A leucine near the end of a helix lies at the heart of this site on ribonuclease VapC from Actinomycetota. With neighbouring leucines it forms a hydrophobic patch, bordered by an arginine and a largely acidic rim.

The target sequence, possibly one domain of the protein, is: MIVVGASVLVPALVDDGGSGALARERLLASDVHVPALADVEVLSAVRRAVLAGRLPAQRGAEALEDWSELTVERYPHLPLLPRAWQLRESVSAYDAQYVALAELLGVPLVTADARLSRAPGLRCAVDLLS

The binder is a nanobody (VHH), which starts as: QLQLVESGGGLVQAGGSLRLSCTASGSVIIMGWFRQGPGKEREFVAVISWRSGSTYYVDSVKGRFTISRDNAKNTLYLQMNSLKSEDTAVYYCAAIARGKNGERYWGKGTRVTVSS

Computed backbone of the complex, before any changes:
């Protein structure tokens, strides 16, 4: 059981290189838990890649279909707000939802963002991919 | 409900080869191989993206093992060459199913024993 950041989810869906392969291995190995905002973050990252010309529009549509078909446990944001607020000086509000969820569940947060792996004041293990 | 059926395990001498197969009963997004040696935790071996064919291997098997797929037969393969005693394990096929109930599934496993 792991909480997985968008920095891992997006490569798992769209990256044919080593980063995508590592991310797909982690999705295959463990049950995935996310805050509900992960849906919007996945959409936003895929949209940016398509508009920047890094990803064909058809590949983007296929990535979102694959995301919609993955079984992940989604969690509401409101219960996480008090802890996310405590983290306001360490991480972004977006990252704080993933951190607070991982802390609540007592599980690792898996991320490819090295800055998050070094953030002070976290109460969960952080597994940095890459 | 996705079914995964492994085959191809057996006894082989060190330096030998085996080919494992895993047939899936339905559509998949990702497939891979894991293994569990005696008294050890289950560990990753190899993964393949069903859509793109992109592959990744644990370092201990790179250059010796090849993961592949046959989309027409809905079958995953693991070609294992230059086998070593540390490759002795139960090998599990794993998959993420395509569809509205796309959960993670495991096969029952196939045993590989490498004798010295």
């Amino acid at each position: 059981m792991i909480v997985v950041g968008a920095s891992v989810l997006v490569p798992a869906l769209v990256d044919d290189g080593g980063s995508g392969a590592l991310a797909r291995e982690r999705l295959l190995a463990s049950d995935v838990h996310v805050p509900a905002l992960a849906d919007v973050e996945v959409l936003s990252a895929v949209r940016r890649a398509v508009l920047a010309g890094r990803l064909p529009a058809q590949r983007g549509a296929e990535a979102l279909e694959d995301w919609s078909e993955l079984t992940v446990e989604r969690y509401p944001h409101l219960p996480l707000l008090p802890r996310a607020w405590q983290l306001r000086e360490s991480v972004s509000a977006y990252d704080a939802q993933y951190v607070a969820l991982a802390e609540l569940l007592g599980v690792p947060l898996v991320t490819a963002d090295a800055r998050l792996s070094r953030a002070p004041g976290l109460r969960c293990a952080v597994d940095l991919l890459s | 409900q996705l079914q995964l059926v492994e085959s191809g395990g057996g006894l082989v001498q060190a330096g030998g080869s085996l080919r494992l197969s895993c047939t899936a009963s339905g559509s998949v997004i990702i497939m891979g191989w894991f293994r569990q040696g005696p008294g050890k935790e289950r560990e990753f071996v190899a993964v393949i993206s069903w859509r793109s064919g992109s592959t990744y291997y644990v370092d201990s098997v790179k250059g010796r093992f090849t993961i592949s797929r046959d989309n027409a037969k809905n079958t995953l393969y693991l070609q294992m060459n230059s086998l070593k005693s540390e490759d002795t394990a139960v090998y599990y096929c794993a998959a993420i199913a395509r569809g509205k109930n796309g959960e993670r599934y495991w096969g029952k496993g196939t045993r590989v024993t490498v004798s010295s």

Residues are numbered sequentially along each chain, not by an antibody scheme. All structures and binding outcomes here are computed by a model, and none is measured.

In the starting design, binder I30, F34, A94, I96 and R104 gather around that leucine, target L28. Binder F44 and Y56 lie further along the same helix, against target E25 and A21/L22 respectively, while binder R51 and R98 reach the acidic helix running from target E62 to E69.

Trial 1 makes the edit R51Y, replacing a binder arginine that forms salt bridges with target E62 and D66. The variant is predicted to bind worse than the start. The model cannot place it reliably, so its contacts are unknown, but a neutral tyrosine presumably cannot replace a positive charge between carboxylates.

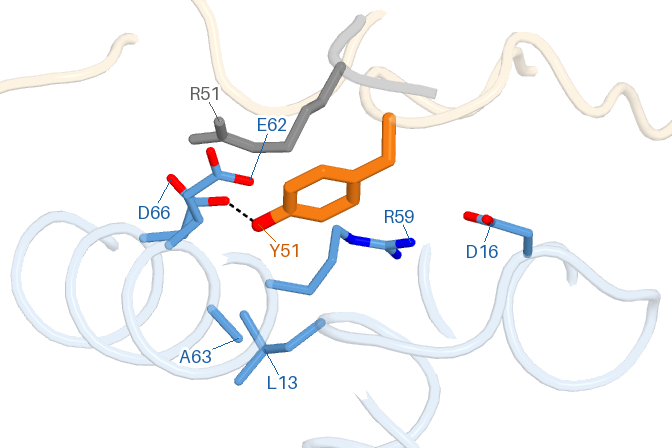
R51Y is shown near target E62, A63 and D66, with the old side chain in gray, the new one in orange and target residues in blue. Dashes in these pictures mark polar contacts in a single prediction; the description keeps to bonds found in a majority of the models.

Trial 2 introduces S49F where the binder's serine rests against target R24. Predicted binding is reduced relative to the start, and no dependable pose emerges. A phenyl ring may be too bulky for the space beside the arginine.

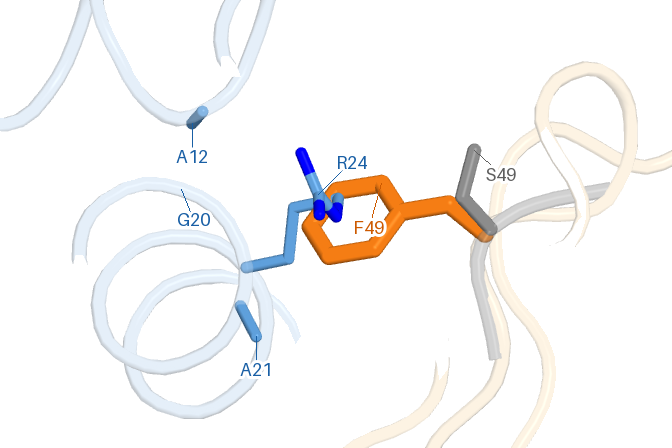
S49F is laid onto the earlier design's pose, near target G20, A21 and R24.

In trial 3, R51N/I96P alters both the arginine paired with target E62 and D66 and an isoleucine lying against target L27, L28 and L70. The pair scores below the start, with its position on the target uncertain. Asparagine removes the charge, while proline shortens a hydrophobic side chain and constrains the backbone, so either could be responsible.

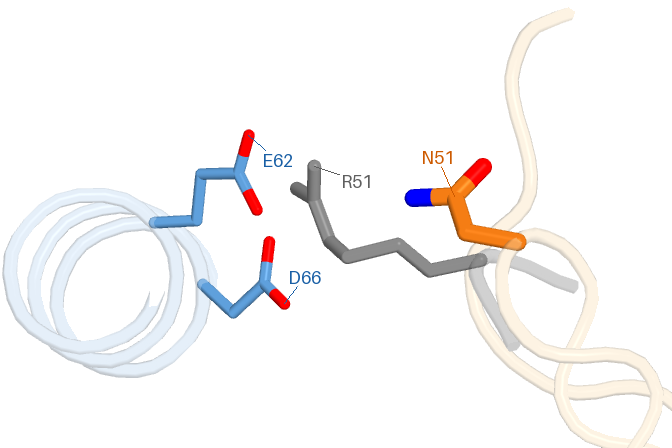
R51N is overlaid on the earlier pose beside target E62 and D66.

Trial 4 tests R51K/R104W. Binder R51 pairs with the acidic helix, while R104 lies along target L28 to S30, hydrogen-bonds to the backbone there and forms a salt bridge with D31. The combination is predicted to be deleterious and yields no trustworthy complex. Lysine keeps the charge but lacks arginine's broad hydrogen-bonding head, and tryptophan lacks both, although their effects cannot be separated here.

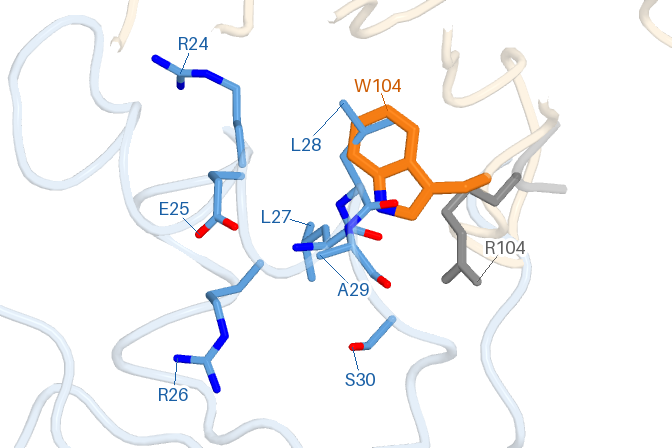
R104W is superimposed on the earlier pose, alongside target R24 to S30.

Trial 5, I29E/T55Y, changes an isoleucine that touches target D66 and L70 and a threonine that only grazes target A21. By the model, this variant is less likely to bind than the start. Its placement is unresolved, but glutamate would plausibly be repelled by target D66 and E69, and the larger tyrosine may add a cost of its own.

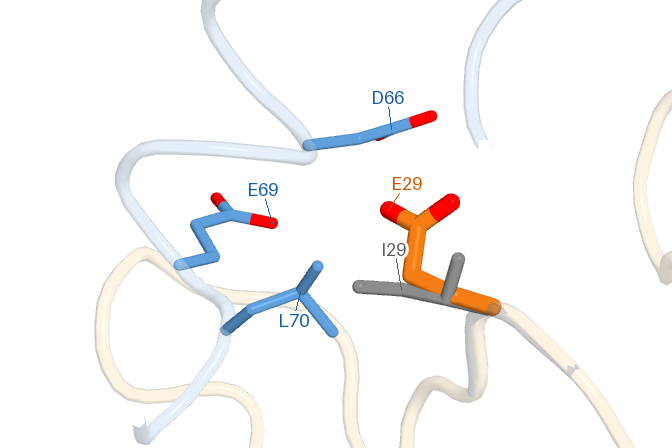
I29E is laid onto the earlier pose, facing target D66, E69 and L70.

Trial 6 shortens two binder side chains with I30V/I96V. The first contacts target R24 and L28, and the second target L27, L28 and L70. Predicted binding is reduced, and the model settles on no clear arrangement. Trimming both residues at once may leave the leucine patch too loosely covered.

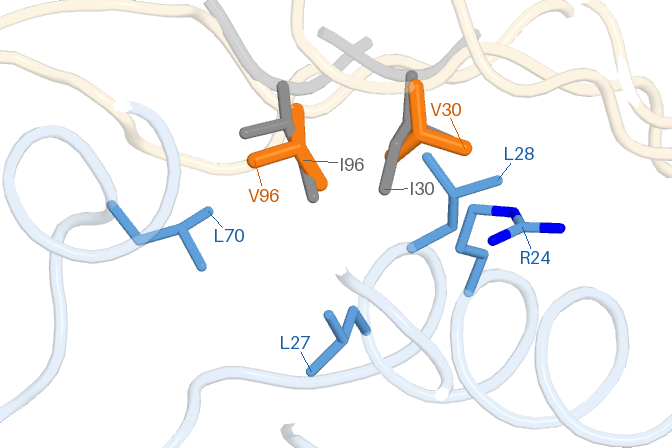
I30V and I96V are shown with target R24, L27, L28 and L70.

In trial 7, G32P/R104K replaces a glycine in marginal contact with target L28 and the arginine that engages target L28 to D31. The variant scores below the start, which remains the best design so far. Without a reliable pose the cause is conjecture: proline may distort the nanobody's strand, or lysine may fail to reproduce the hydrogen bonds to the target backbone.

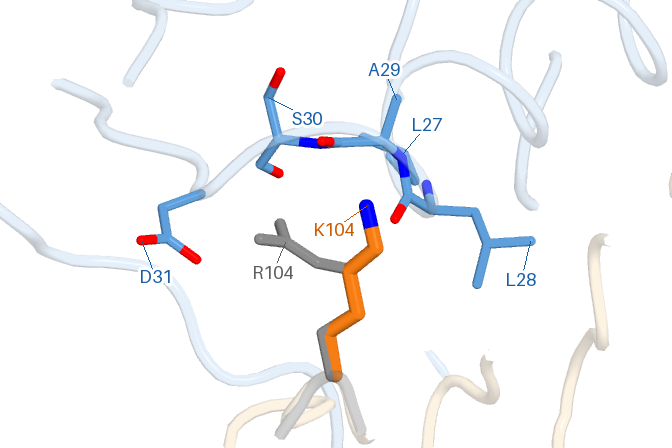
R104K is overlaid on the earlier pose, next to target L27 to D31.

Trial 8 makes A97G, at a position in the binder's third antigen-binding loop that has no consistent target contact. The edit is predicted to be beneficial and is carried forward. The glycine only brushes target E69, while elsewhere binder V47 comes against target R24 and binder G102 loses a backbone hydrogen bond to target T71. These contacts do not clearly explain the gain, though glycine may let the loop settle more comfortably.

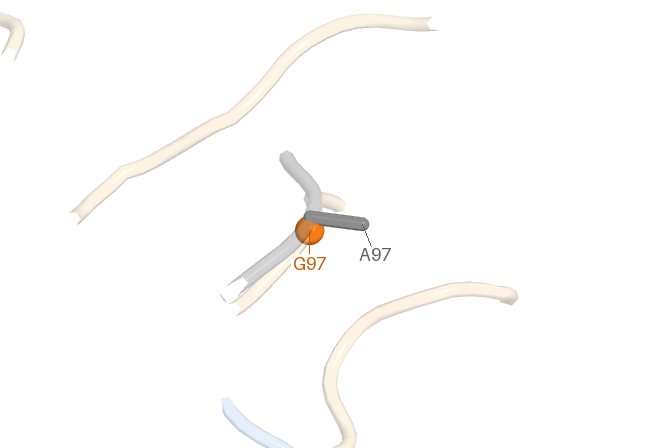
A97G is shown with no target residue near enough to be drawn.

Trial 9 adds S49T/G99D to the A97G design. The serine sits against target R24, and the glycine lightly touches target E69 and T71. The variant is predicted to bind far worse and cannot be positioned with confidence. Branched threonine might crowd R24, while aspartate might restrict the loop and bring a like charge toward E69.

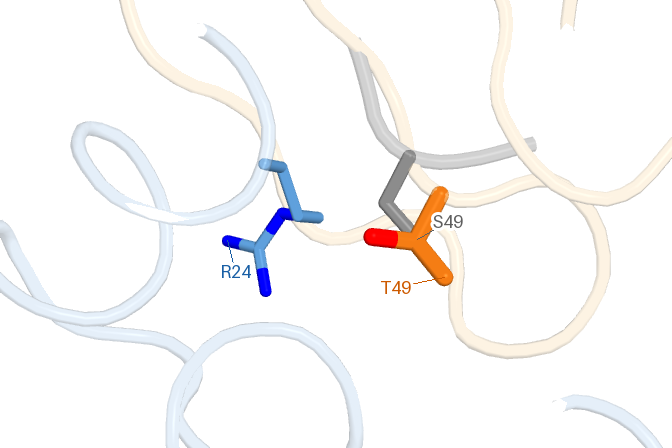
S49T is shown beside target R24.

Trial 10 applies S52Y/G99A to the same design, changing a serine hydrogen-bonded to target D16 and the glycine near target E69 and T71. Predicted binding is essentially unchanged, and the edits are not kept. The tyrosine lies against target R59 and hydrogen-bonds to E62, while the alanine touches T71 and makes a backbone hydrogen bond with it. Binder S54 bonds to target D16 itself in place of its backbone and releases R24, and binder R98 loses its salt bridge to target D66. Gains and losses appear to cancel.

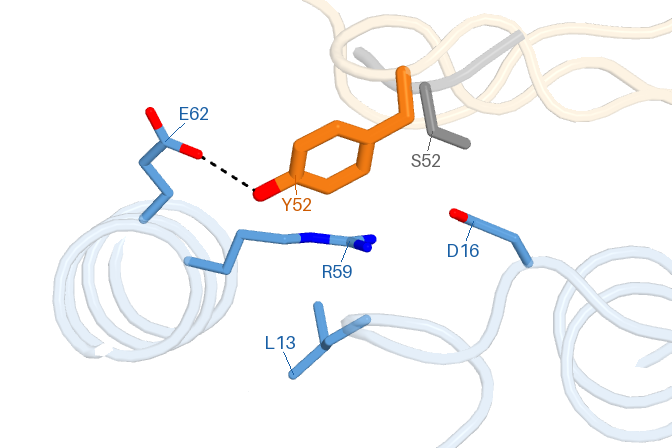
S52Y is shown among target L13, D16, R59 and E62.

Trial 11 tests S52R/I96V, again on the A97G design, at the serine bonded to target D16 and the isoleucine on the leucine patch. Predicted binding is greatly improved, making this the best design so far, with both edits carried forward. Binder R52 forms a salt bridge with D16, despite lying against the like-charged target R59. Binder V96 retains only target L70, but binder I30 now reaches L27, and binder S27 gains a hydrogen bond to target E69. Binder S54 and R98 shift as in trial 10.

The new salt bridge is a plausible source of the gain, though neither edit is tested alone. Since I96V also appears in trial 6, valine may be acceptable here partly because binder I30 remains to cover the patch.

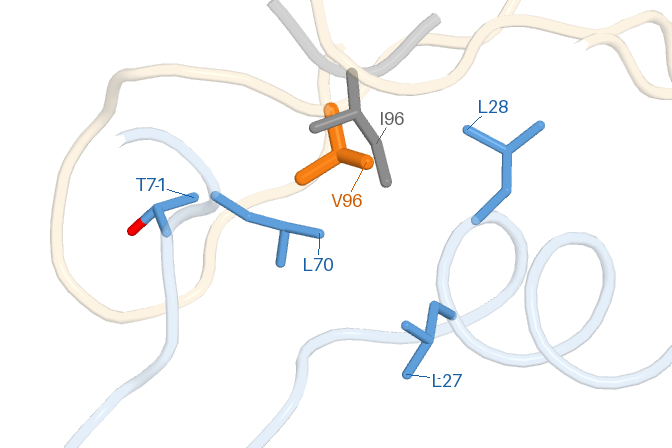
I96V is shown with target L27, L28, L70 and T71.

In trial 12, S54G removes a side chain that touches and hydrogen-bonds to target D16. The variant scores far below the trial 11 design. Glycine makes only glancing contact with target D16 and R24. Binder V47 and V96 gain contact with target L28, and binder R98 regains D66, but V47 leaves R24 and the hydrogen bonds from binder S27 to E69 and binder G97 to T71 disappear. The serine hydroxyl probably helps to hold the wider interface in register.

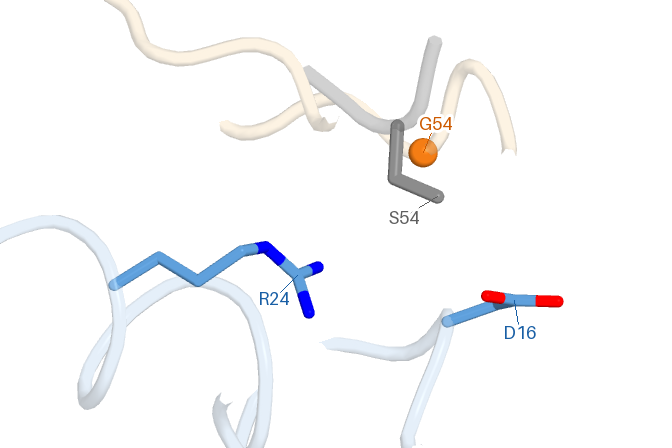
S54G is shown near target D16 and R24.

Trial 13 introduces R51N/R52N. In the best design so far, binder R51 forms salt bridges with target E62, E65 and D66, and binder R52 with target D16. The pair is predicted to be strongly deleterious, leaving no well-defined pose. Short, neutral asparagines presumably lack both the reach and the charge for this acidic rim.

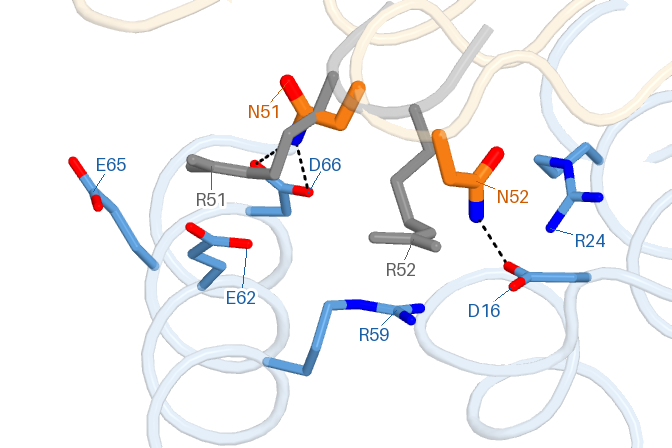
R51N and R52N are shown with target D16, R59, E62, E65 and D66.

Trial 14 makes S54D at the serine bonded to target D16. By the model, the variant is much less likely to bind than the best design so far. Its contacts cannot be assigned, although repulsion between the aspartates is likely. Taken with S54G, the result suggests a need for a small, uncharged hydrogen-bond donor.

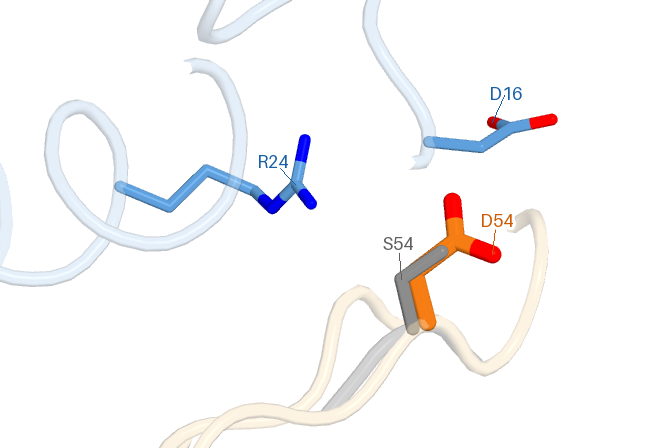
S54D is shown next to target D16 and R24.

Trial 15 tests V47N, where the binder's valine lies against target R24 and E25. The variant is predicted to bind far worse than the best design so far. Asparagine hydrogen-bonds to the backbone of target A21, and binder V96 and R98 gain contacts, but binder F34 leaves target A29, Y56 leaves L22 and S27 loses its bond to E69. Valine probably suits the aliphatic stems of R24 and E25, whereas a polar amide may shift the binder along the helix.

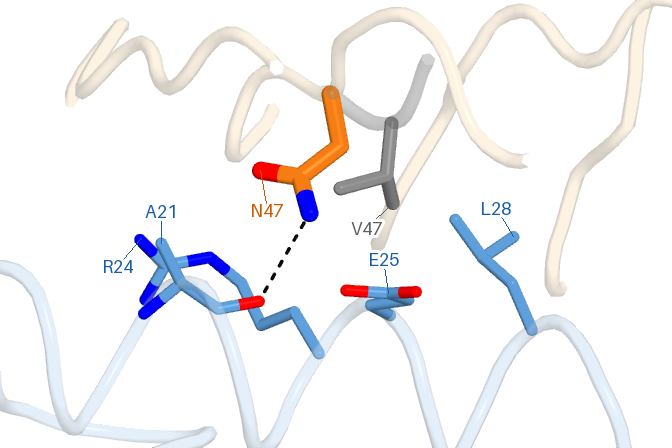
V47N is shown among target A21, R24, E25 and L28.

The best design overall is that of trial 11, which carries S52R/I96V/A97G, has a confidently modelled interface and is predicted to bind far better than the start.

Its sequence is: QLQLVESGGGLVQAGGSLRLSCTASGSVIIMGWFRQGPGKEREFVAVISWRRGSTYYVDSVKGRFTISRDNAKNTLYLQMNSLKSEDTAVYYCAAVGRGKNGERYWGKGTRVTVSS

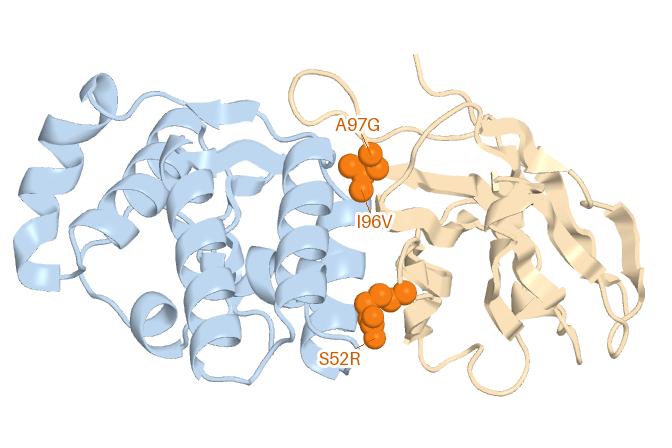
The whole final complex is shown with the target in pale blue, the binder in pale orange and the side chains that differ from the start as orange spheres.

Against this target, the predictions favor a hydrophobic centre flanked by arginines. Binder I29, I30, F34, A94 and V96 cover target L27, L28 and L70, with nonpolar V47 against R24 and E25. Binder R51, R52 and R98 meet the acidic rim at target E62/E65/D66, D16 and E69 respectively, while binder R104 hydrogen-bonds to the target backbone. Small residues complete the modelled fit, with serine favored at binder positions 49 and 54 and glycine at 97.

The single edits argue against replacing binder R51 with a neutral aromatic, adding bulk at 49, placing a polar amide at 47, and either removing the hydroxyl or introducing an acid at 54. Less certainly, because the edits come in pairs, the predictions also disfavor acids at binder positions 29 and 99, proline at 32 or 96, replacing R104, and shortening I30 and I96 together.